The starting design is a 113-residue nanobody that sits against a helical stretch of a DNA-directed DNA polymerase from Methanohalophilus, touching it with all three CDR loops. Every structure and binding outcome here comes from computational prediction, not from measurement.

Target sequence: MPVLDNLADDVIKKTIKRGVSFRQVTLIVITSDFKTQTRNHTLQRAVAEKEILRSNLDKLLTTFLEENKLAIRRIGVRVAGLQEVSSQTTLASYF

Starting design: QVQLQESGGGLVQPGGSLRLSCAASGTTFSYYGMGWYRQAPGKERELVASIYSNGRIKYAESVEGRFTISRDNVKNTLYLQMNSLKPEDTAMYYCRDLMTGSWGQGTQVTVSS

Predicted starting complex, target first:
């Protein structure tokens, strides 16, 4: 799980730097067969908090592992439903 | 209608102790993250303590060594044991579900002689 902590830290640093919050959390998984799978969760409102991001990633990963038997080769994290402090249009972001 | 309910606040002398509780009304407690936050007059809400699925616990620097977060998975209750209370601990204390971001209604803690 250290990789998941590092990914969450990186996402939070970037959202703070951009002055945005997010409403959607996506876990991206590349399995041993090199296929990409995703699991998403949408929050009731946009946040920019590591604690909420990390808790959602834990659930998404746990759910993924219960559903899938293939080994995991790579994990990624994406957030979406971005809002700026100035109430601008929501933007997507990638890491 | 009530999803998270805090209790156990009150008026206490400096050096005293209080135990806060947070219960969900008939809903499953979040295994993946729960936290205690506080908001003093004129200040922003701040994280006090959080507990996660693997038993990992985090404390704000100002409360470490004095406060203890715990949970009872049978009762679906989150606790905050607050010892050696100081006037600076005076605040409204909130329970939070860190999966959803949902807040409780809060319980007032006042530390004053």
């Amino acid at each position: 799980m250290p990789v998941l902590d590092n990914l969450a830290d990186d996402v939070i640093k970037k959202t703070i730097k951009r002055g945005v919050s997010f409403r959607q959390v996506t876990l991206i998984v590349i399995t041993s067969d090199f296929k990409t799978q995703t699991r998403n969760h949408t929050l009731q409102r946009a946040v920019a908090e590591k604690e909420i991001l990390r808790s959602n990633l834990d659930k998404l990963l746990t759910t993924f592992l219960e559903e899938n038997k293939l080994a995991i080769r790579r994990i990624g994290v994406r957030v979406a439903g971005l809002q700026e402090v100035s109430s601008q249009t929501t933007l997507a972001s990638y890491f | 209608q009530v999803q998270l309910q805090e209790s156990g606040g009150g008026l206490v002398q400096p050096g005293g102790s209080l135990r806060l509780s947070c219960a969900a009304s008939g809903t499953t407690f979040s295994y993946y993250g729960m936290g205690w936050y506080r908001q003093a007059p004129g200040k922003e809400r701040e994280l006090v303590a959080s507990i996660y699925s693997n038993g990992r616990i985090k404390y704000a620097e100002s409360v470490e060594g004095r406060f203890t977060i715990s949970r009872d998975n049978v009762k679906n209750t989150l606790y905050l044991q607050m010892n050696s209370l100081k006037p600076e601990d005076t605040a409204m204390y909130y329970c939070r579900d860190l999966m959803t971001g949902s807040w409780g209604q809060g319980t007032q803690v006042t530390v004053s002689s």

Residues are numbered sequentially along each chain, not by an antibody scheme. The binder's Y32 packs against target D58, K59 and T62, its L47 and L98 against target E51, and its M99 against target S55, N56 and K59. Salt bridges join binder R56, K58 and R96 to target D5, E51 and E49, respectively. Each step mutates the binder and is compared with the baseline, the best design so far.

The first step is T100Y, in CDR3, and the model says it weakens the interface. Threonine has no lasting contact with the target here, and with tyrosine the binder cannot be placed reliably. The contacts do not explain why.

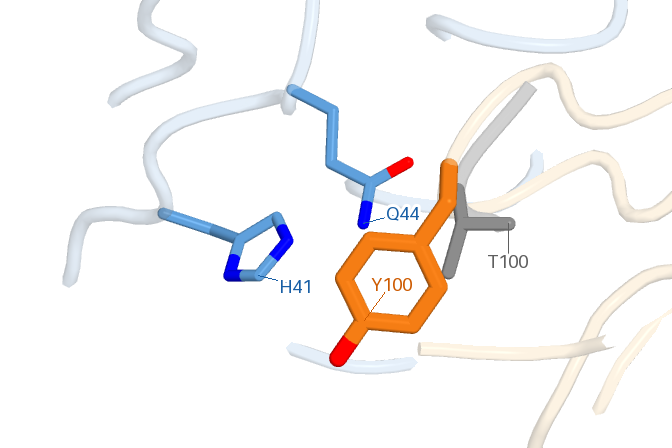
T100Y near target H41 and Q44, with the old side chain in gray, the new one in orange and target residues in blue. Each close-up shows one of several predicted models, with close polar atoms joined by dashes; the text follows the consensus of the predictions, so the two can differ.

For Y52N, in CDR2, predicted affinity is severely compromised. The tyrosine only grazes target E51 and S55, yet asparagine leaves the binding geometry uncertain. The ring may provide support that such light contacts understate.

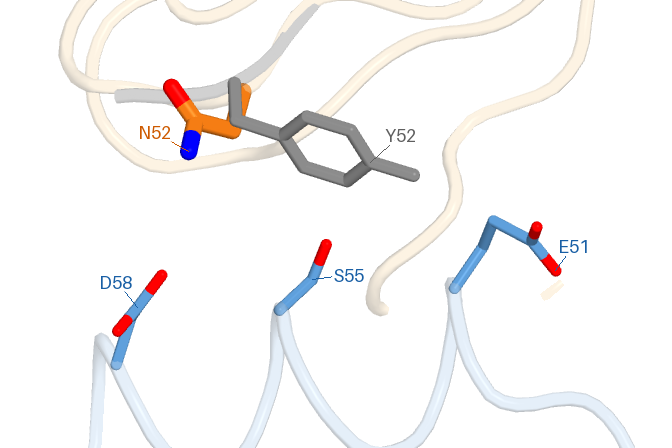
Y52N, overlaid on the baseline pose, with target E51, S55 and D58.

R56K, also in CDR2, gives a predicted loss of affinity. The arginine forms a salt bridge with target D5, despite the nearby positive charge of target R54. Lysine keeps the charge but yields no dependable pose, so arginine's reach or broader hydrogen-bonding group may matter.

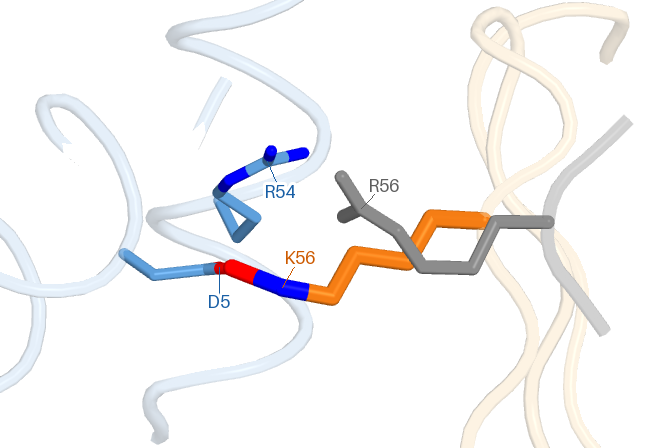
R56K with target D5 and R54.

Set against the baseline, S53R is predicted to bind worse. This CDR2 serine brushes target D58. Arginine could in principle pair with that acid, but no convincing complex emerges, perhaps because it is too large for the space.

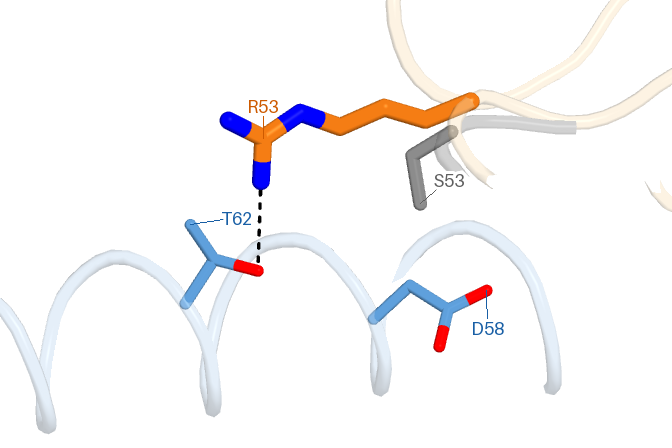
S53R with target D58 and T62.

The model says N54Y strengthens the interface. The asparagine in CDR2 has no consistent partner, whereas tyrosine packs against target M1 and hydrogen-bonds to target T62. A longer side chain with a ring and a hydroxyl seems to reach unused surface. N54Y joins the baseline.

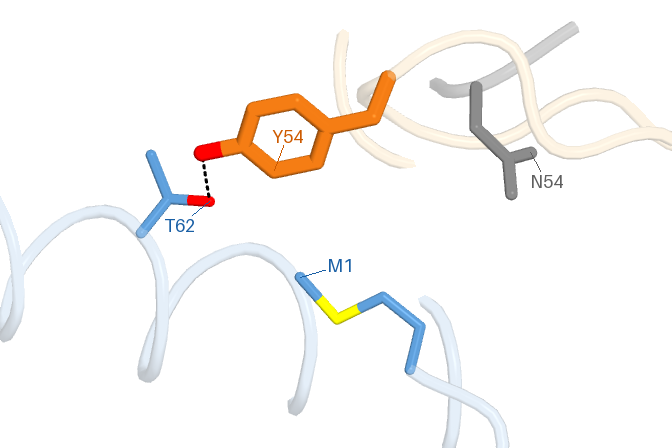
N54Y with target M1 and T62.

With Y52W and S53R together, predicted affinity is badly compromised. In the new baseline, binder Y52 rests on target R54 and S55, while S53 still just reaches target D58. Enlarging both leaves the pose unresolved, possibly through crowding, though tryptophan's share of the blame is unknown.

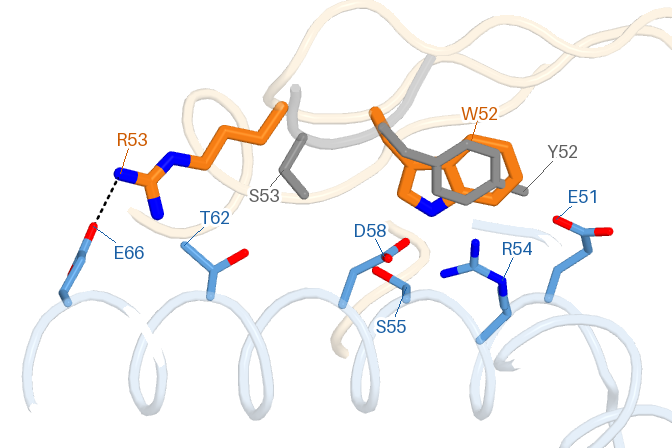
Y52W and S53R with target E51, R54, S55, D58, T62 and E66.

G33E, in CDR1, brings a large predicted loss. The glycine's backbone hydrogen-bonds to target S55, and the glutamate variant finds no reliable placement. A backbone this close to the helix may leave no room for a side chain.

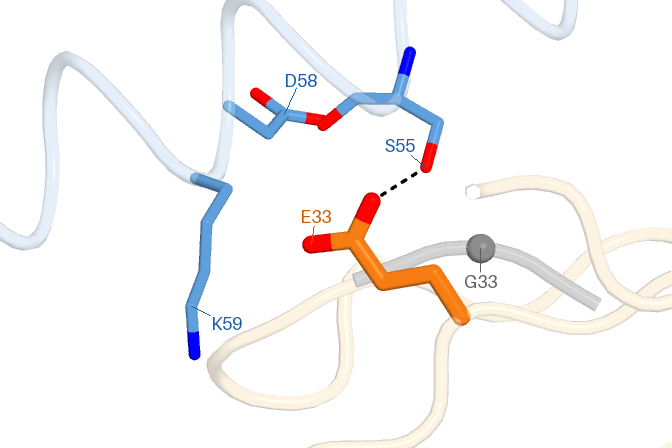
G33E with target S55, D58 and K59.

The M99Q variant, in CDR3, is predicted to bind about as well as the baseline. Methionine packs on target S55, N56 and K59, with a backbone hydrogen bond to N56. In a shifted pose, glutamine keeps that bond and the packing on N56 and K59, and hydrogen-bonds to S55. The polar gains may merely offset lost hydrophobic contact, and methionine stays.

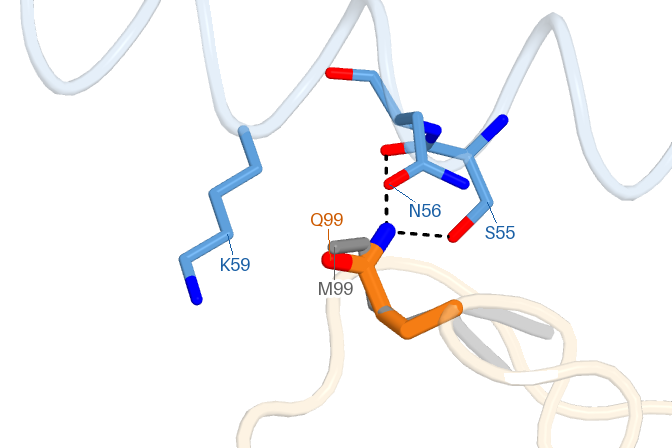
M99Q with target S55, N56 and K59.

According to the model, Y32K with Y52W greatly weakens the interface. Binder Y32 lies against target D58, K59 and T62, and Y52 against target R54 and S55. Replacing both gives no trustworthy pose. Lysine might be repelled by target K59, but the two effects cannot be separated.

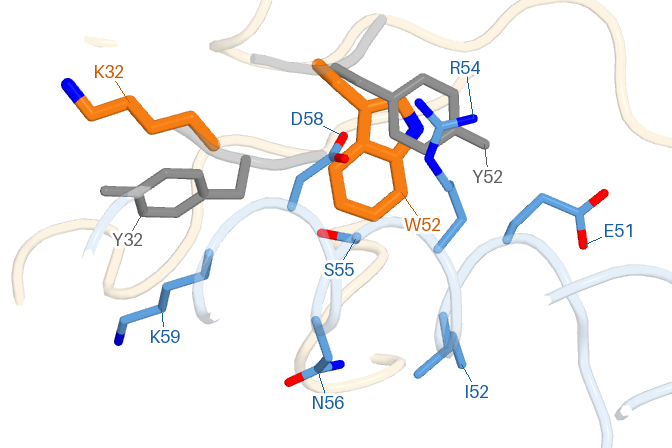
Y32K and Y52W, overlaid on the baseline pose, with target E51, I52, R54, S55, N56, D58 and K59.

For Y32H alone, predicted affinity is compromised. Besides its packing, this CDR1 tyrosine makes a backbone hydrogen bond to target S55. Histidine retains a ring, but the binder's position becomes uncertain, suggesting that this patch prefers tyrosine's larger, less polar face.

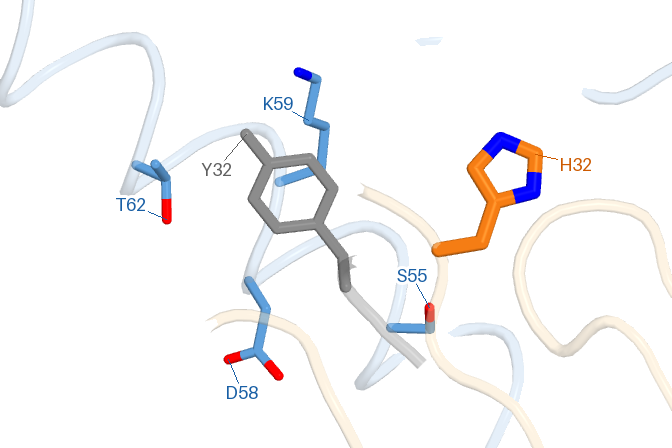
Y32H with target S55, D58, K59 and T62.

Y52F with G101L comes out at roughly predicted parity. Phenylalanine keeps the packing on target R54 and S55 and adds target E51, so the hydroxyl appears dispensable here. In CDR3, glycine hardly reaches target I52, while leucine packs on it and on target R45. Binder Y37 gains a hydrogen bond to target E49, but binder M99 loses its backbone bond to target N56. Neither mutation is kept.

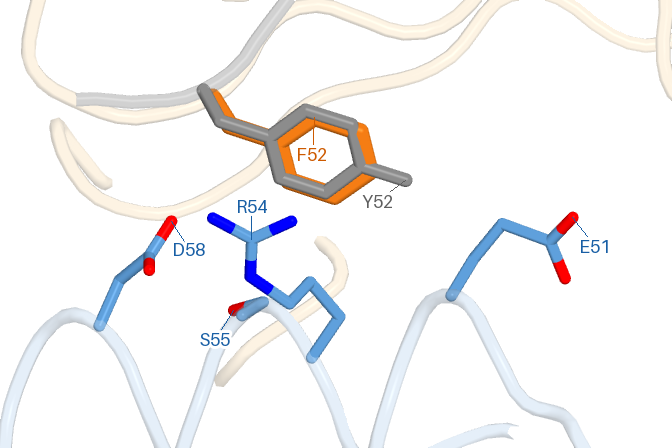
Y52F with target E51, R54, S55 and D58.

Compared with the baseline, G33L is predicted to bind far worse. Where glycine's backbone bonds to target S55, leucine leaves no settled pose. Since an uncharged side chain fares like glutamate, size is a likelier cause than charge.

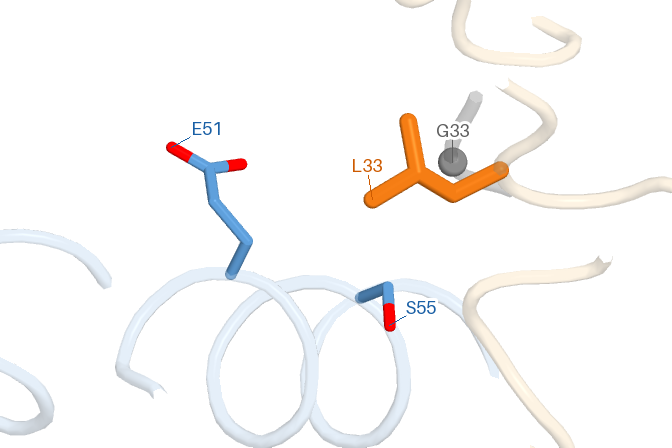
G33L with target E51 and S55.

The model says Y52L with L98I sharply weakens the interface. Binder Y52 packs on target R54 and S55, and L98, in CDR3, on target E51; the double mutant cannot be positioned with confidence. Losing the flat ring or branching closer to the backbone at 98 could each be responsible.

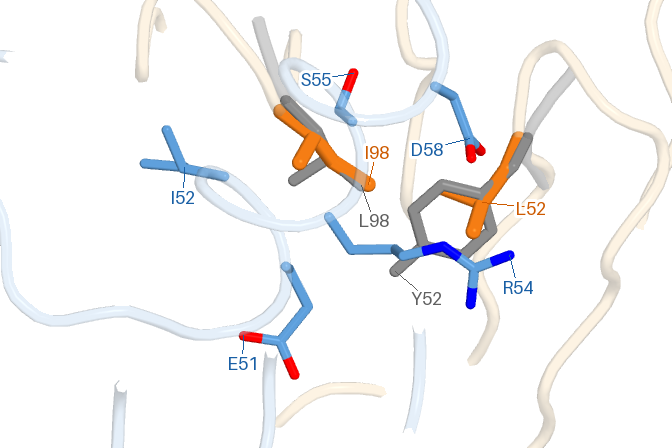
Y52L and L98I, overlaid on the baseline pose, with target E51, I52, R54, S55 and D58.

With L98H and G101L, predicted affinity is greatly improved. Leucine 98 packs only on target E51, whereas histidine packs on target E51, I52 and S55, hydrogen-bonds to S55 and makes a backbone bond to target N56. Leucine 101 turns glycine's faint touch on target I52 into packing on target L43, R45, V47 and I52.

The pose also shifts. Binder S50 and Y52 gain hydrogen bonds to target E51, and S53 a backbone bond to target D58, while binder G33, Y54 and M99 lose theirs to target S55, T62 and N56, respectively. A polar ring plausibly suits the helix, and leucine the hydrophobic patch beside it, but neither mutation is tested alone. Both enter the baseline.

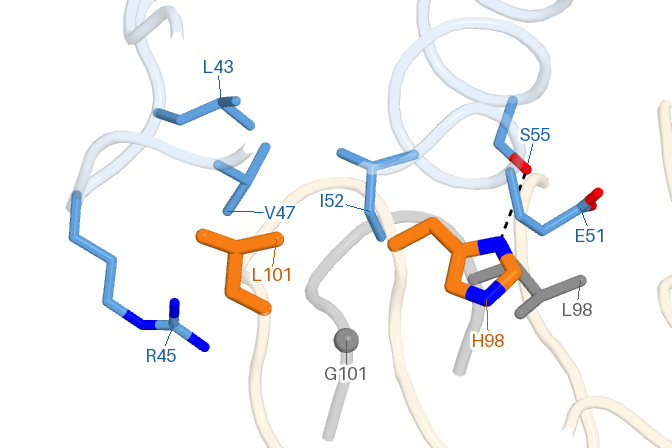
L98H and G101L with target L43, R45, V47, E51, I52 and S55.

G33I produces a steep predicted loss. The glycine now only skims target S55, yet isoleucine gives no credible complex. The need for glycine therefore seems to go beyond its former hydrogen bond.

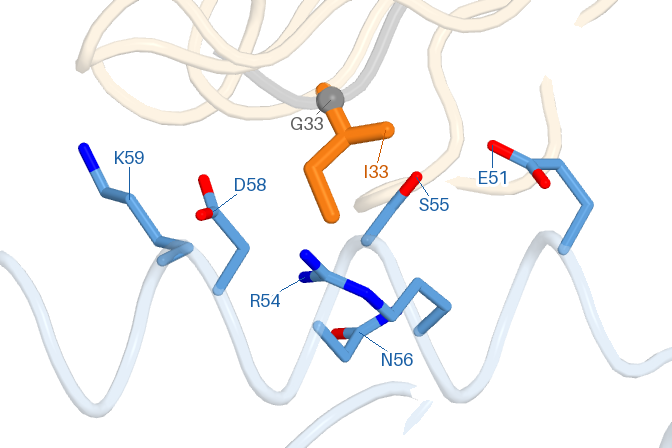
G33I, overlaid on the baseline pose, with target E51, R54, S55, N56, D58 and K59.

The M99W variant is predicted to bind better than the baseline. Methionine now packs on target H41, N56 and K59 and makes a backbone hydrogen bond to H41. Tryptophan preserves all of this and also reaches target L60, probably burying more hydrophobic surface with its broad ring. M99W is carried forward.

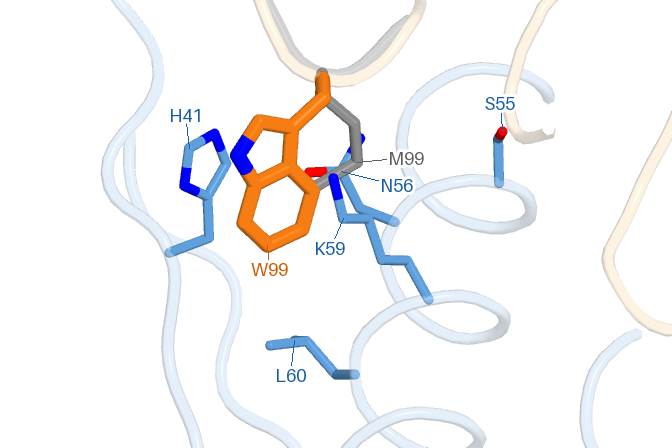
M99W with target H41, S55, N56, K59 and L60.

The model says G33A weakens the interface drastically. Glycine's contact with target S55 is marginal, but even an added methyl group leaves the pose in doubt. Tight space, or a backbone shape that favors glycine, would fit every substitution tried here.

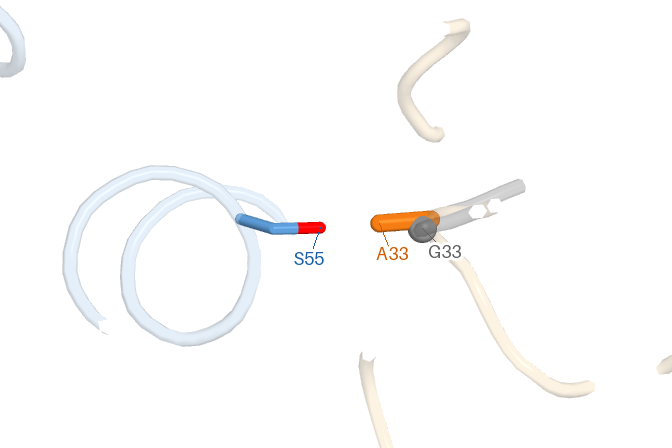
G33A, overlaid on the baseline pose, with target S55.

The best design overall carries N54Y, L98H, M99W and G101L. Its interface is modelled with confidence, and it is predicted to bind far better than the start.

Final design: QVQLQESGGGLVQPGGSLRLSCAASGTTFSYYGMGWYRQAPGKERELVASIYSYGRIKYAESVEGRFTISRDNVKNTLYLQMNSLKPEDTAMYYCRDHWTLSWGQGTQVTVSS

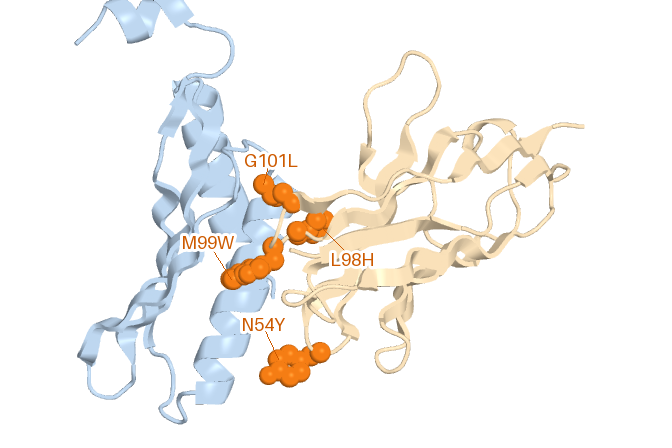
The final complex, with the target in pale blue, the binder in pale orange and the side chains that differ from the start as orange spheres.

For this target, the predictions favor a binder that combines rings and hydrogen bonds along the helix from E51 to T62 with hydrophobic packing beside it. In CDR3, they favor histidine at 98 against target S55, together with leucine at 101 on target L43, V47 and I52, and a large aromatic at 99 reaching target H41 and L60. Tyrosines at binder 32 and 54 cover target T62, and position 52 appears to want a tyrosine or phenylalanine ring over target R54 and S55. Small polar serines at binder 50 and 53 bond to target E51 and D58. Arginines at binder 56 and 96 end up paired with target D58 and E49, although each also lies near a positive charge.

Above all, the predictions argue against replacing binder G33 or removing the ring at 52. They also disfavor histidine at 32, arginine at 53, lysine at 56 and tyrosine at 100. Added bulk is favored only where it finds target surface to rest on, and residues that make little contact, like G33, can be the least replaceable.